# Antibody recognition of a DUF7661 domain-containing protein

Target, a DUF7661 domain-containing protein: MMIFNVFGRLIGVKRSEAGYLLFNVSGAEYKCSRIYDVIIPDFIAEDEIPQWLDDIYHEAATMEYPDVYRVE

Starting antibody Fv, with heavy (HC) and light (LC) chains each numbered sequentially: VH: QVELVQSGAEVKKPGESLKISCKGSGYDETRALRGWVRQAPGKGLEWMGIIYPRLGKTRYSPSFQGQVTISADKSISTAYLQWSSLKASDTAMYYCARMGGPRIFLGLDYWGQGTLVTVSS VL: DIALTQPASVSGSPGQSITISCTGTSSDIFDEDGFSWYQQHPGKAPKLMIYEVNKRYSGVSNRFSGSKSGNTASLTISGLQAEDEADYYCSSLHVYSMNEVFGGGTKLTVL

Backbone model:
């Protein structure tokens, strides 16, 4: 599962047959909960995911956390 | 305030090319997805396709794949719909719309005023 | 290929409730809840009324409600008013492919 830092939040992204599924990632054991109301379409390449997340979540950007990047 | 302003009505002949535009205003418009919807006179709404302006990715309805080109210029918050060779059956109202926000299930929440395209001999 | 079927027309009197149906070719039309209703007055662009099957868009009267059962969605308009006279379209979005399908539309007449 890929892990991205999205304006200070950890978002897990897992490839599925139909696209990508999103997960909240939290806690010392990296507990995941599915995000159901946002789905990455199947035609988005893995290297495009940071920009896709930036576009979709851009209102969450702050001066402290202005970026989206892959953490892994 | 989000607003979508489309280019003016067009009267064309079969075989001519055409490019119509949809300019968004508002901070989120450079990131917001733009879709195109056709409505033939007296008929219903038909989905044509969508573009991610910053990624430059497009997806077409199967009915319109290869029939039109959807593009965007993110520097001026403008999406385009174009034909290389118009047909009389292309006579319709063309709406641009945005699929907004972080919830891609929100639907098409802002619509342009429409561009009437008339193709006749 | 998903198709959405709506009645061509419905009618009601002021103050009544009416329901507009939208039936898909399969129950997959509600997968991931990418389902909406649009209102279109003559000569105007469509307006989003309901999204995610049953959520009212900002500024939409609580007289409008959405529901589903099996492969059929319903738009219910209570307390019918003259300004409700319009065409109504359902739509289904397959979010993984970004392919949307509209129903054929229903003309609502207020008598």
């Amino acid at each position: 599962m890929m892990i991205f830092n999205v304006f200070g939040r950890l978002i897990g992204v897992k490839r599925s047959e139909a696209g990508y599924l999103l997960f909240n990632v939290s806690g010392a054991e990296y507990k995941c909960s599915r995000i159901y109301d946002v789905i990455i379409p199947d035609f988005i390449a893995e290297d495009e995911i940071p920009q896709w997340l930036d576009d979709i979540y851009h209102e969450a950007a702050t001066m402290e956390y202005p970026d989206v990047y892959r953490v892994e | 305030q989000v607003e979508l302003v489309q280019s003016g009505a067009e009267v064309k002949k079969p075989g001519e090319s055409l490019k119509i535009s949809c300019k968004g205003s508002g901070y989120d418009e450079t990131r917001a997805l733009r879709g195109w919807v056709r409505q033939a006179p007296g008929k219903g709404l038909e989905w044509m396709g969508i573009i991610y302006p910053r990624l430059g990715k497009t997806r077409y309805s199967p009915s319109f794949q290869g029939q039109v080109t959807i593009s965007a210029d993110k520097s001026i918050s403008t999406a385009y719909l174009q034909w290389s060779s118009l047909k009389a059956s292309d006579t319709a109202m063309y709406y641009c719309a945005r699929m907004g926000g972080p919830r891609i299930f929100l639907g098409l929440d802002y619509w342009g005023q429409g561009t009437l395209v008339t193709v006749s001999s | 290929d998903i198709a959405l079927t709506q009645p061509a027309s419905v009618s009601g009197s002021p103050g009544q409730s009416i329901t507009i149906s939208c039936t898909g070719t399969s129950s997959d039309i509600f997968d991931e809840d990418g389902f909406s209703w649009y209102q279109q007055h003559p000569g105007k662009a469509p307006k989003l009324m309901i999204y995610e099957v049953n959520k009212r868009y900002s500024g939409v009267s609580n007289r409008f409600s959405g529901s589903k059962s099996g492969n059929t969605a319903s738009l219910t308009i209570s307390g019918l008013q003259a300004e409700d006279e319009a065409d109504y379209y359902c739509s289904s979005l397959h979010v993984y492919s970004m392919n949307e399908v509209f129903g054929g539309g229903t003309k609502l007449t207020v008598l």

Every structure and effect described here is computed by a predictive model, not measured.

## The heavy-chain loops and the acidic helix

The first design, HC E29Q with HC P102E, is about as likely to bind as the start, by the model. HC position 29 has no lasting contact either way. In CDR-H3, HC Pro102 grazes target Asp37, Val38 and Ile56, and the glutamate only grazes Ile56 and Glu59, so both positions seem peripheral. The start remains the incumbent, the best design so far and the base for further changes.

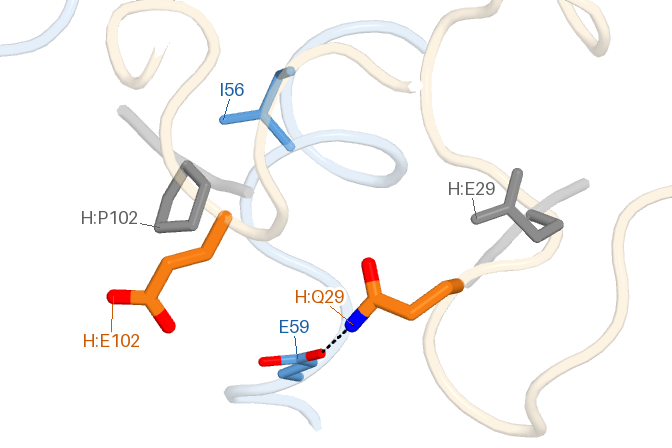
HC P102E and E29Q with target Ile56 and Glu59; old side chains are gray, new ones orange and target residues blue. These views use one predicted model apiece and draw its polar contacts as dashes; the text follows the consensus of the predictions, so the two can differ.

Combining HC R54Q, G101P and F105T leaves predicted binding about level. In CDR-H2, HC Arg54 forms salt bridges with Asp54 and Asp55 of the target helix, whereas glutamine merely rests against Gln51 and Asp55. HC position 101 still brushes target Ile56, and HC Thr105 gives up target Ile39. New packing of HC Arg103 on target Tyr57 may compensate.

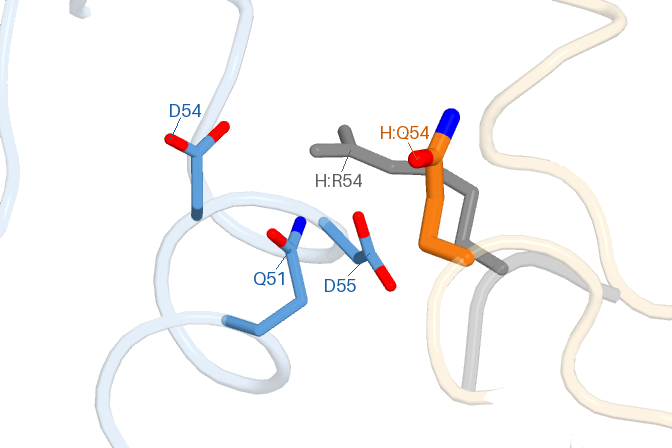
HC R54Q with target Gln51, Asp54 and Asp55.

HC R59Y with LC Y96L is less likely to bind, by the model. In the incumbent, HC Arg59 lies against target Phe43, while LC Tyr96 in CDR-L3 covers target Ala18, Gly19 and Ile39 and hydrogen-bonds to Asp42, backbone to backbone. The variant cannot be placed reliably, so the cause stays unresolved.

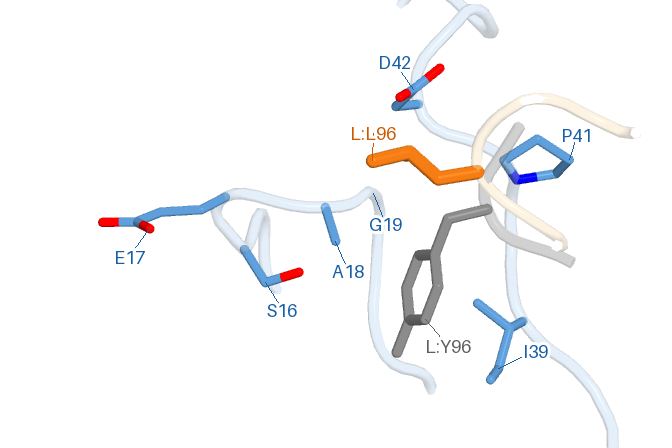
LC Y96L overlaid on the incumbent's pose, with target Ala18, Gly19, Ile39 and Asp42.

Pairing HC R54Q with LC H94N hardly alters the modelled chance of binding. Glutamine again trades salt bridges for packing, and LC position 94 stays out of steady contact. A new salt bridge from HC Arg98 to target Glu59 may offset the losses, which include HC Arg31's bridge to target Asp55.

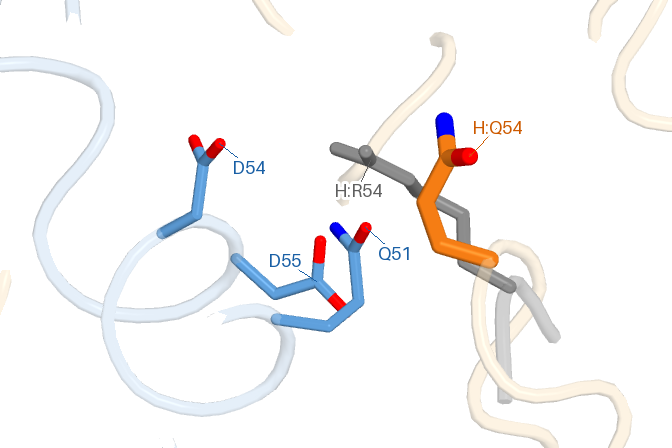
HC R54Q beside target Gln51, Asp54 and Asp55.

## CDR-L3 and the target loops

With HC P102L, HC F105Y and LC Y96Q, the model finds binding about equally likely. HC Leu102 reaches target Glu59, and the HC 105 ring shifts from target Ile39 to Asp37 and Val38. LC Gln96 touches target Ala18 and Asp42 but loses Gly19, Ile39 and the backbone bond. Gains and losses plausibly cancel.

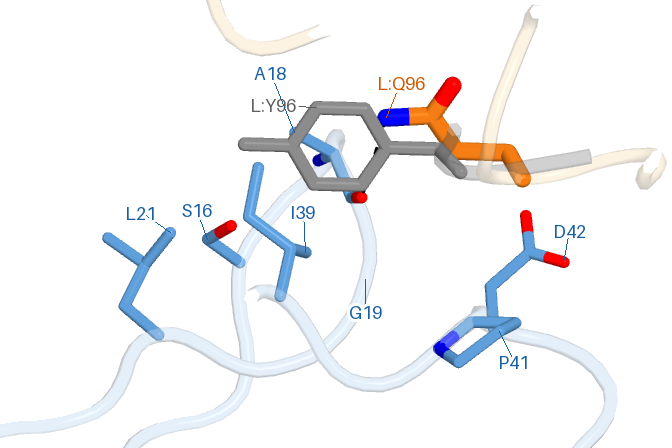
LC Y96Q with target Ala18, Gly19, Ile39 and Asp42.

HC Y52F, HC R54G and LC Y96G together make little predicted difference. HC Phe52 keeps target Phe43 but loses Trp52, and HC Gly54 forms no salt bridges. LC Gly96 retains the backbone bond to target Asp42, which needs no side chain. The tyrosine ring appears dispensable in this combination.

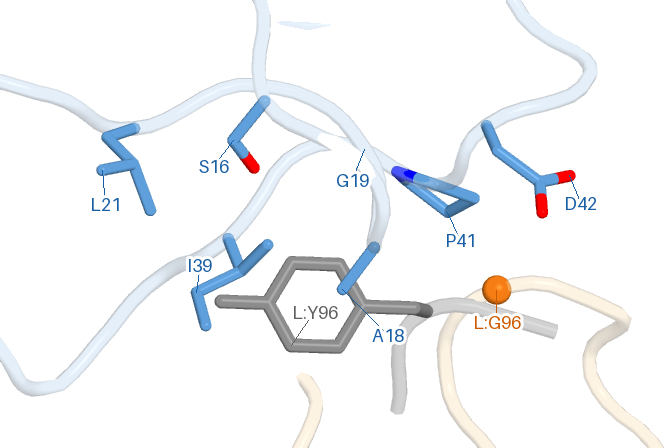
LC Y96G with target Ala18, Gly19, Ile39 and Asp42.

## Charges around the interface

A design carrying HC R31Y, HC P102G and LC E32N is no more or less likely to bind, by the model. In CDR-H1, HC Tyr31 preserves arginine's packing against target Asp55 and His58 without its salt bridge, suggesting that the charge is not essential. HC Gly102 skims target Ile56, and LC Asn32 keeps target Ile39.

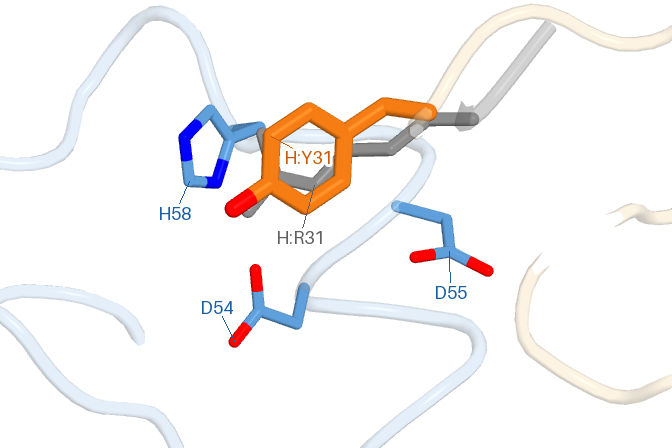
HC R31Y with target Asp54, Asp55 and His58.

After LC S97K and M98L, the predicted likelihood of binding holds steady. LC Lys97 turns a glancing contact with target Asp42 into a salt bridge, and LC Leu98 matches methionine's hydrophobic contact with target Pro41 and Phe43. Losses elsewhere, including HC Arg54's hydrogen bond to target Gln51, may absorb any gain.

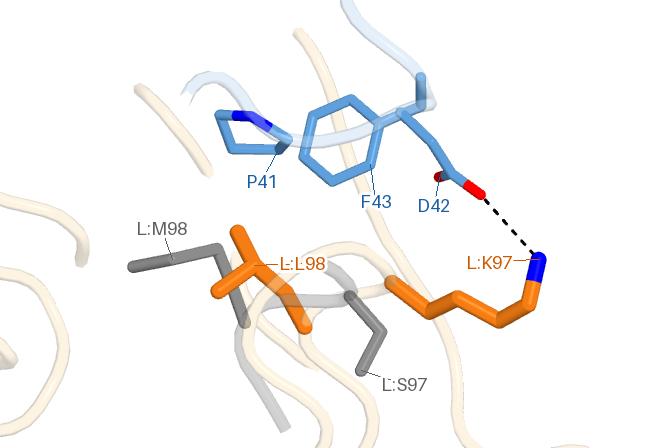
LC M98L and S97K with target Pro41, Asp42 and Phe43.

HC P102R with HC R103I also roughly ties with the incumbent in the model. Both original residues only skirt the target near Asp37. The variant's placement is too uncertain for contacts to explain the result.

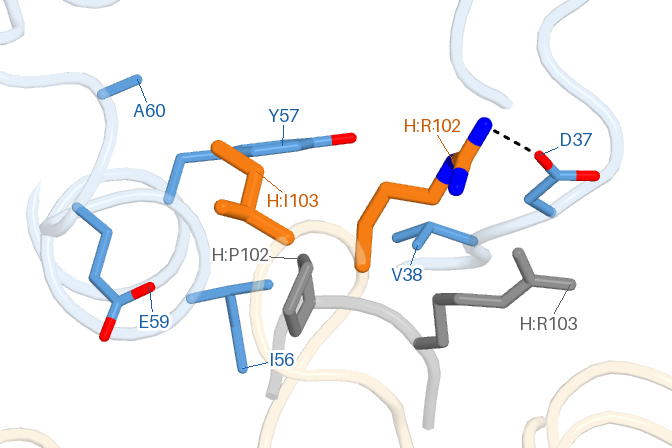
HC P102R and R103I with target Asp37, Val38, Ile56 and Glu59.

## CDR-H2 and the surface around target Trp52

HC Y52G and L55Q leave the antibody about as likely to bind, by the model. Glycine abandons the tyrosine's contacts with target Phe43 and Trp52, while glutamine keeps target Glu48 but loses Gln51 and Trp52. HC Leu33 now meets that tryptophan, perhaps replacing some hydrophobic cover.

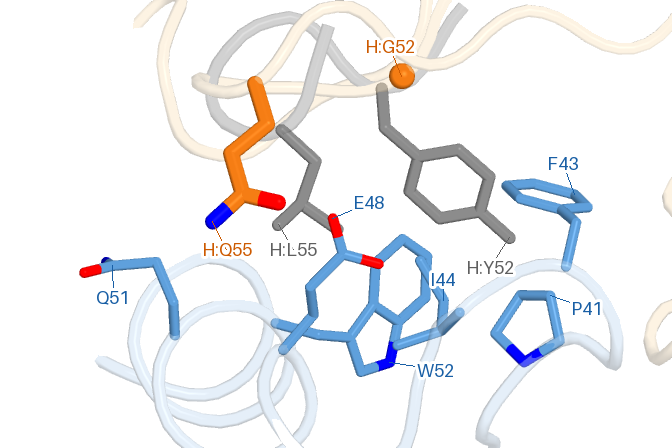
HC L55Q and Y52G with target Phe43, Glu48, Gln51 and Trp52.

HC R54Q with HC T58I is far more likely to bind, by the model, and becomes the incumbent. HC Gln54 lies against target Gln51 and hydrogen-bonds to Asp55 in place of the salt bridges. HC Ile58 just brushes target Phe43, where threonine had no steady contact. Nearby, HC Tyr52 leaves target Phe43 for Ile44 and a hydrogen bond to Asp55, and HC Leu33 replaces HC Leu55 on target Trp52. Since R54Q brought no gain with other partners, T58I or the pairing probably reseats the loop.

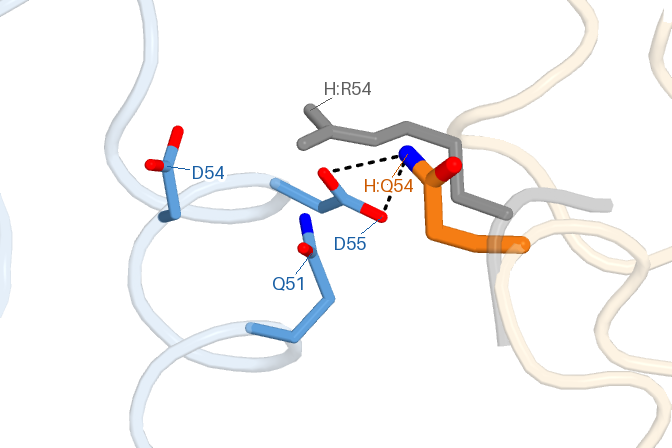
HC R54Q near target Gln51, Asp54 and Asp55.

Adding HC I50Y and Q54N barely moves the predicted chance of binding, and neither is kept. HC position 50 has no stable contact before or after. The shorter HC Asn54 loses target Gln51 but still hydrogen-bonds to Asp55, so either amide seems adequate.

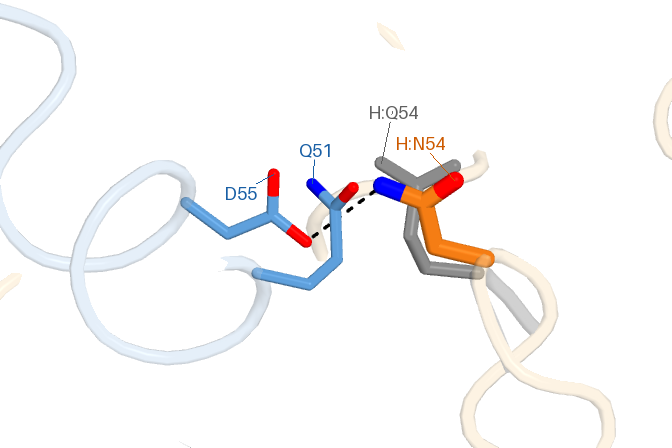
HC Q54N with target Gln51 and Asp55.

## CDR-H3 and CDR-L1

The model rates HC G101P with LC E32Y more likely to bind, and both are carried forward. Neither original residue holds a steady contact in the incumbent; afterward, HC Pro101 only grazes target Asp55 and LC Tyr32 still has none. Contacts therefore explain little. Proline may stiffen CDR-H3, and removing a glutamate may ease repulsion from this acidic surface.

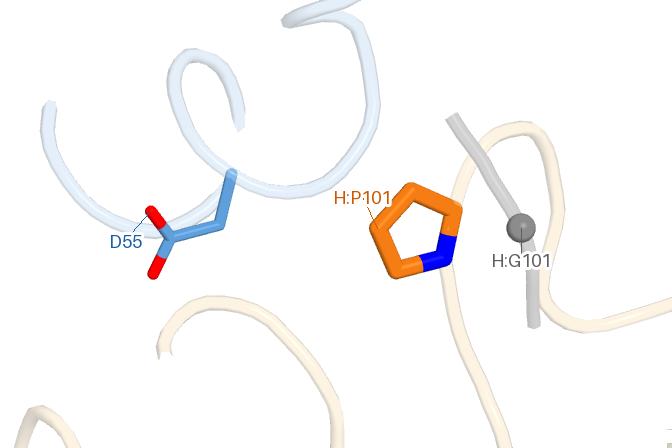
HC G101P with target Asp55, the earlier binder overlaid on the new pose.

HC P102R, LC D33N and LC M98L make binding more likely in the model, and all join the incumbent. HC position 102 moves from target Glu59 to Ile56, without a salt bridge. LC Asn33 drops the aspartate's contact with target Ile39, while LC Leu98 keeps target Pro41 and Phe43. HC Tyr27 and Asp28 gain hydrogen bonds to target Glu59 and His58, respectively. A more positive net charge may help, but no single change is isolated.

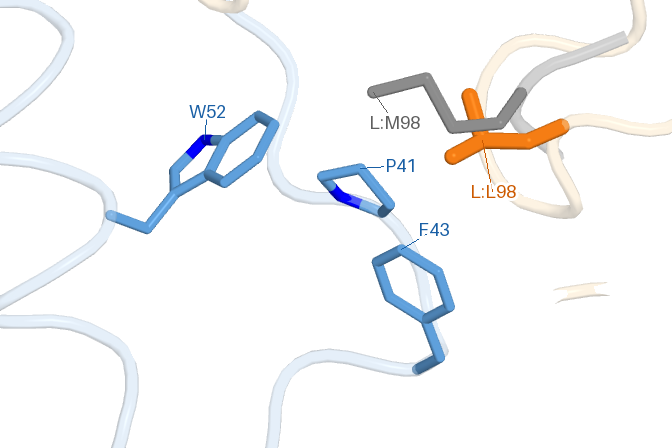
LC M98L with target Pro41, Phe43 and Trp52.

## The hydrophobic patch

With HC F105D, LC Y32H and LC L98Y, binding is far less likely by the model, so the incumbent stands. HC Asp105 loses the phenylalanine's contact with target Ile39, and HC Pro101 loses target Trp52. LC His32 retains target Ala18, and LC Tyr98 retains target Pro41 and Phe43. Earlier designs tolerated threonine and tyrosine at HC 105, making the negative charge a suspect, though the bulk of LC Tyr98 could also matter.

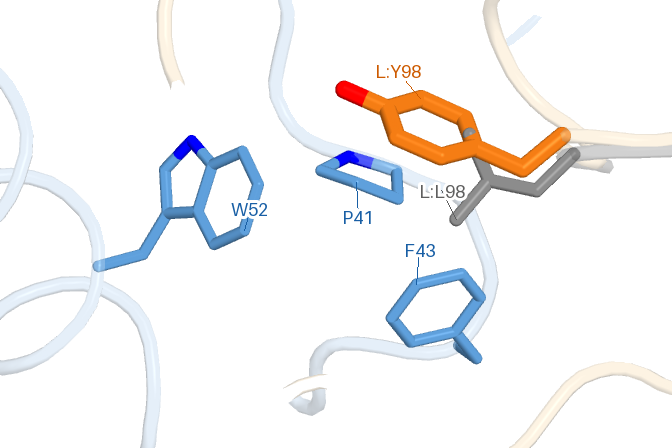
LC L98Y with target Pro41, Phe43 and Trp52.

HC L33A with HC L55F is much less likely to bind, by the model, and is set aside. Alanine no longer reaches target Trp52. HC Phe55 leaves target Glu48 and spreads over Ile44, Gln51 and Trp52, while the hydrogen bonds from HC Tyr27 and Asp28 vanish, as in the preceding design. A cavity, a displacing ring or both could be responsible.

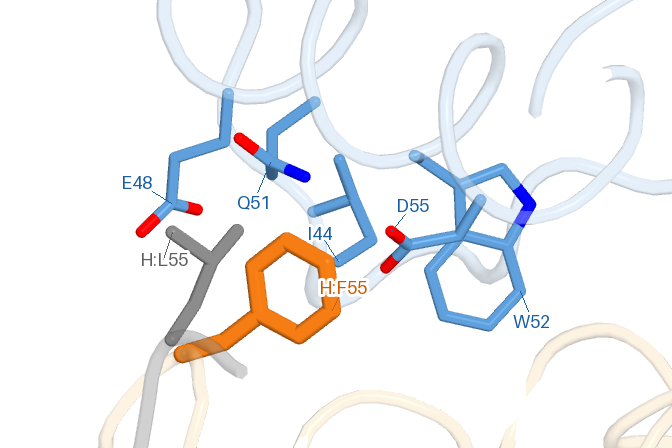
HC L55F with target Ile44, Glu48, Gln51 and Trp52.

## The whole interface

The best design carries HC R54Q, T58I, G101P and P102R with LC E32Y, D33N and M98L. By the model, it is far more likely to bind than the start, and its predicted interface is confidently placed.

Final sequence: VH: QVELVQSGAEVKKPGESLKISCKGSGYDETRALRGWVRQAPGKGLEWMGIIYPQLGKIRYSPSFQGQVTISADKSISTAYLQWSSLKASDTAMYYCARMGPRRIFLGLDYWGQGTLVTVSS VL: DIALTQPASVSGSPGQSITISCTGTSSDIFDYNGFSWYQQHPGKAPKLMIYEVNKRYSGVSNRFSGSKSGNTASLTISGLQAEDEADYYCSSLHVYSLNEVFGGGTKLTVL

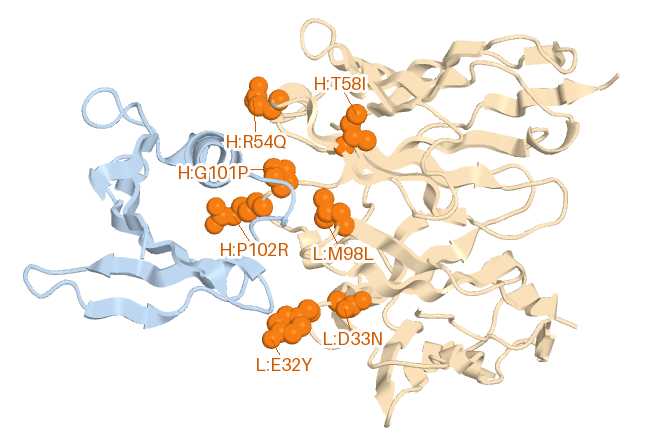
The final complex, with the target pale blue, the binder pale orange and side chains that differ from the start as orange spheres.

The predictions favor hydrophobic cover over target Ile39, Pro41, Phe43 and Trp52. HC Leu33, Tyr52, Pro101 and Ile104 surround the tryptophan. HC Phe105 and LC Val95 and Tyr96 meet target Ile39, and leucine or methionine at LC 98 suits target Pro41 and Phe43.

Around this patch, they favor hydrogen-bond donors and positive charges. HC Tyr52 and an amide at HC 54 engage target Asp55, in a loop that also carries HC Ile58. HC Arg31 pairs with target Asp54 and Asp55, HC Lys57 with target Glu48, and HC Arg59 with target Asp42, whose backbone bonds to that of LC Tyr96. Neutral residues at LC 32 and 33 accompany the gains.

The predictions disfavor aspartate at HC 105 combined with LC His32 and Tyr98, shrinking HC Leu33 while enlarging HC Leu55, and HC Tyr59 paired with LC Leu96. Each caution applies to the combination, since none of these changes is tested alone.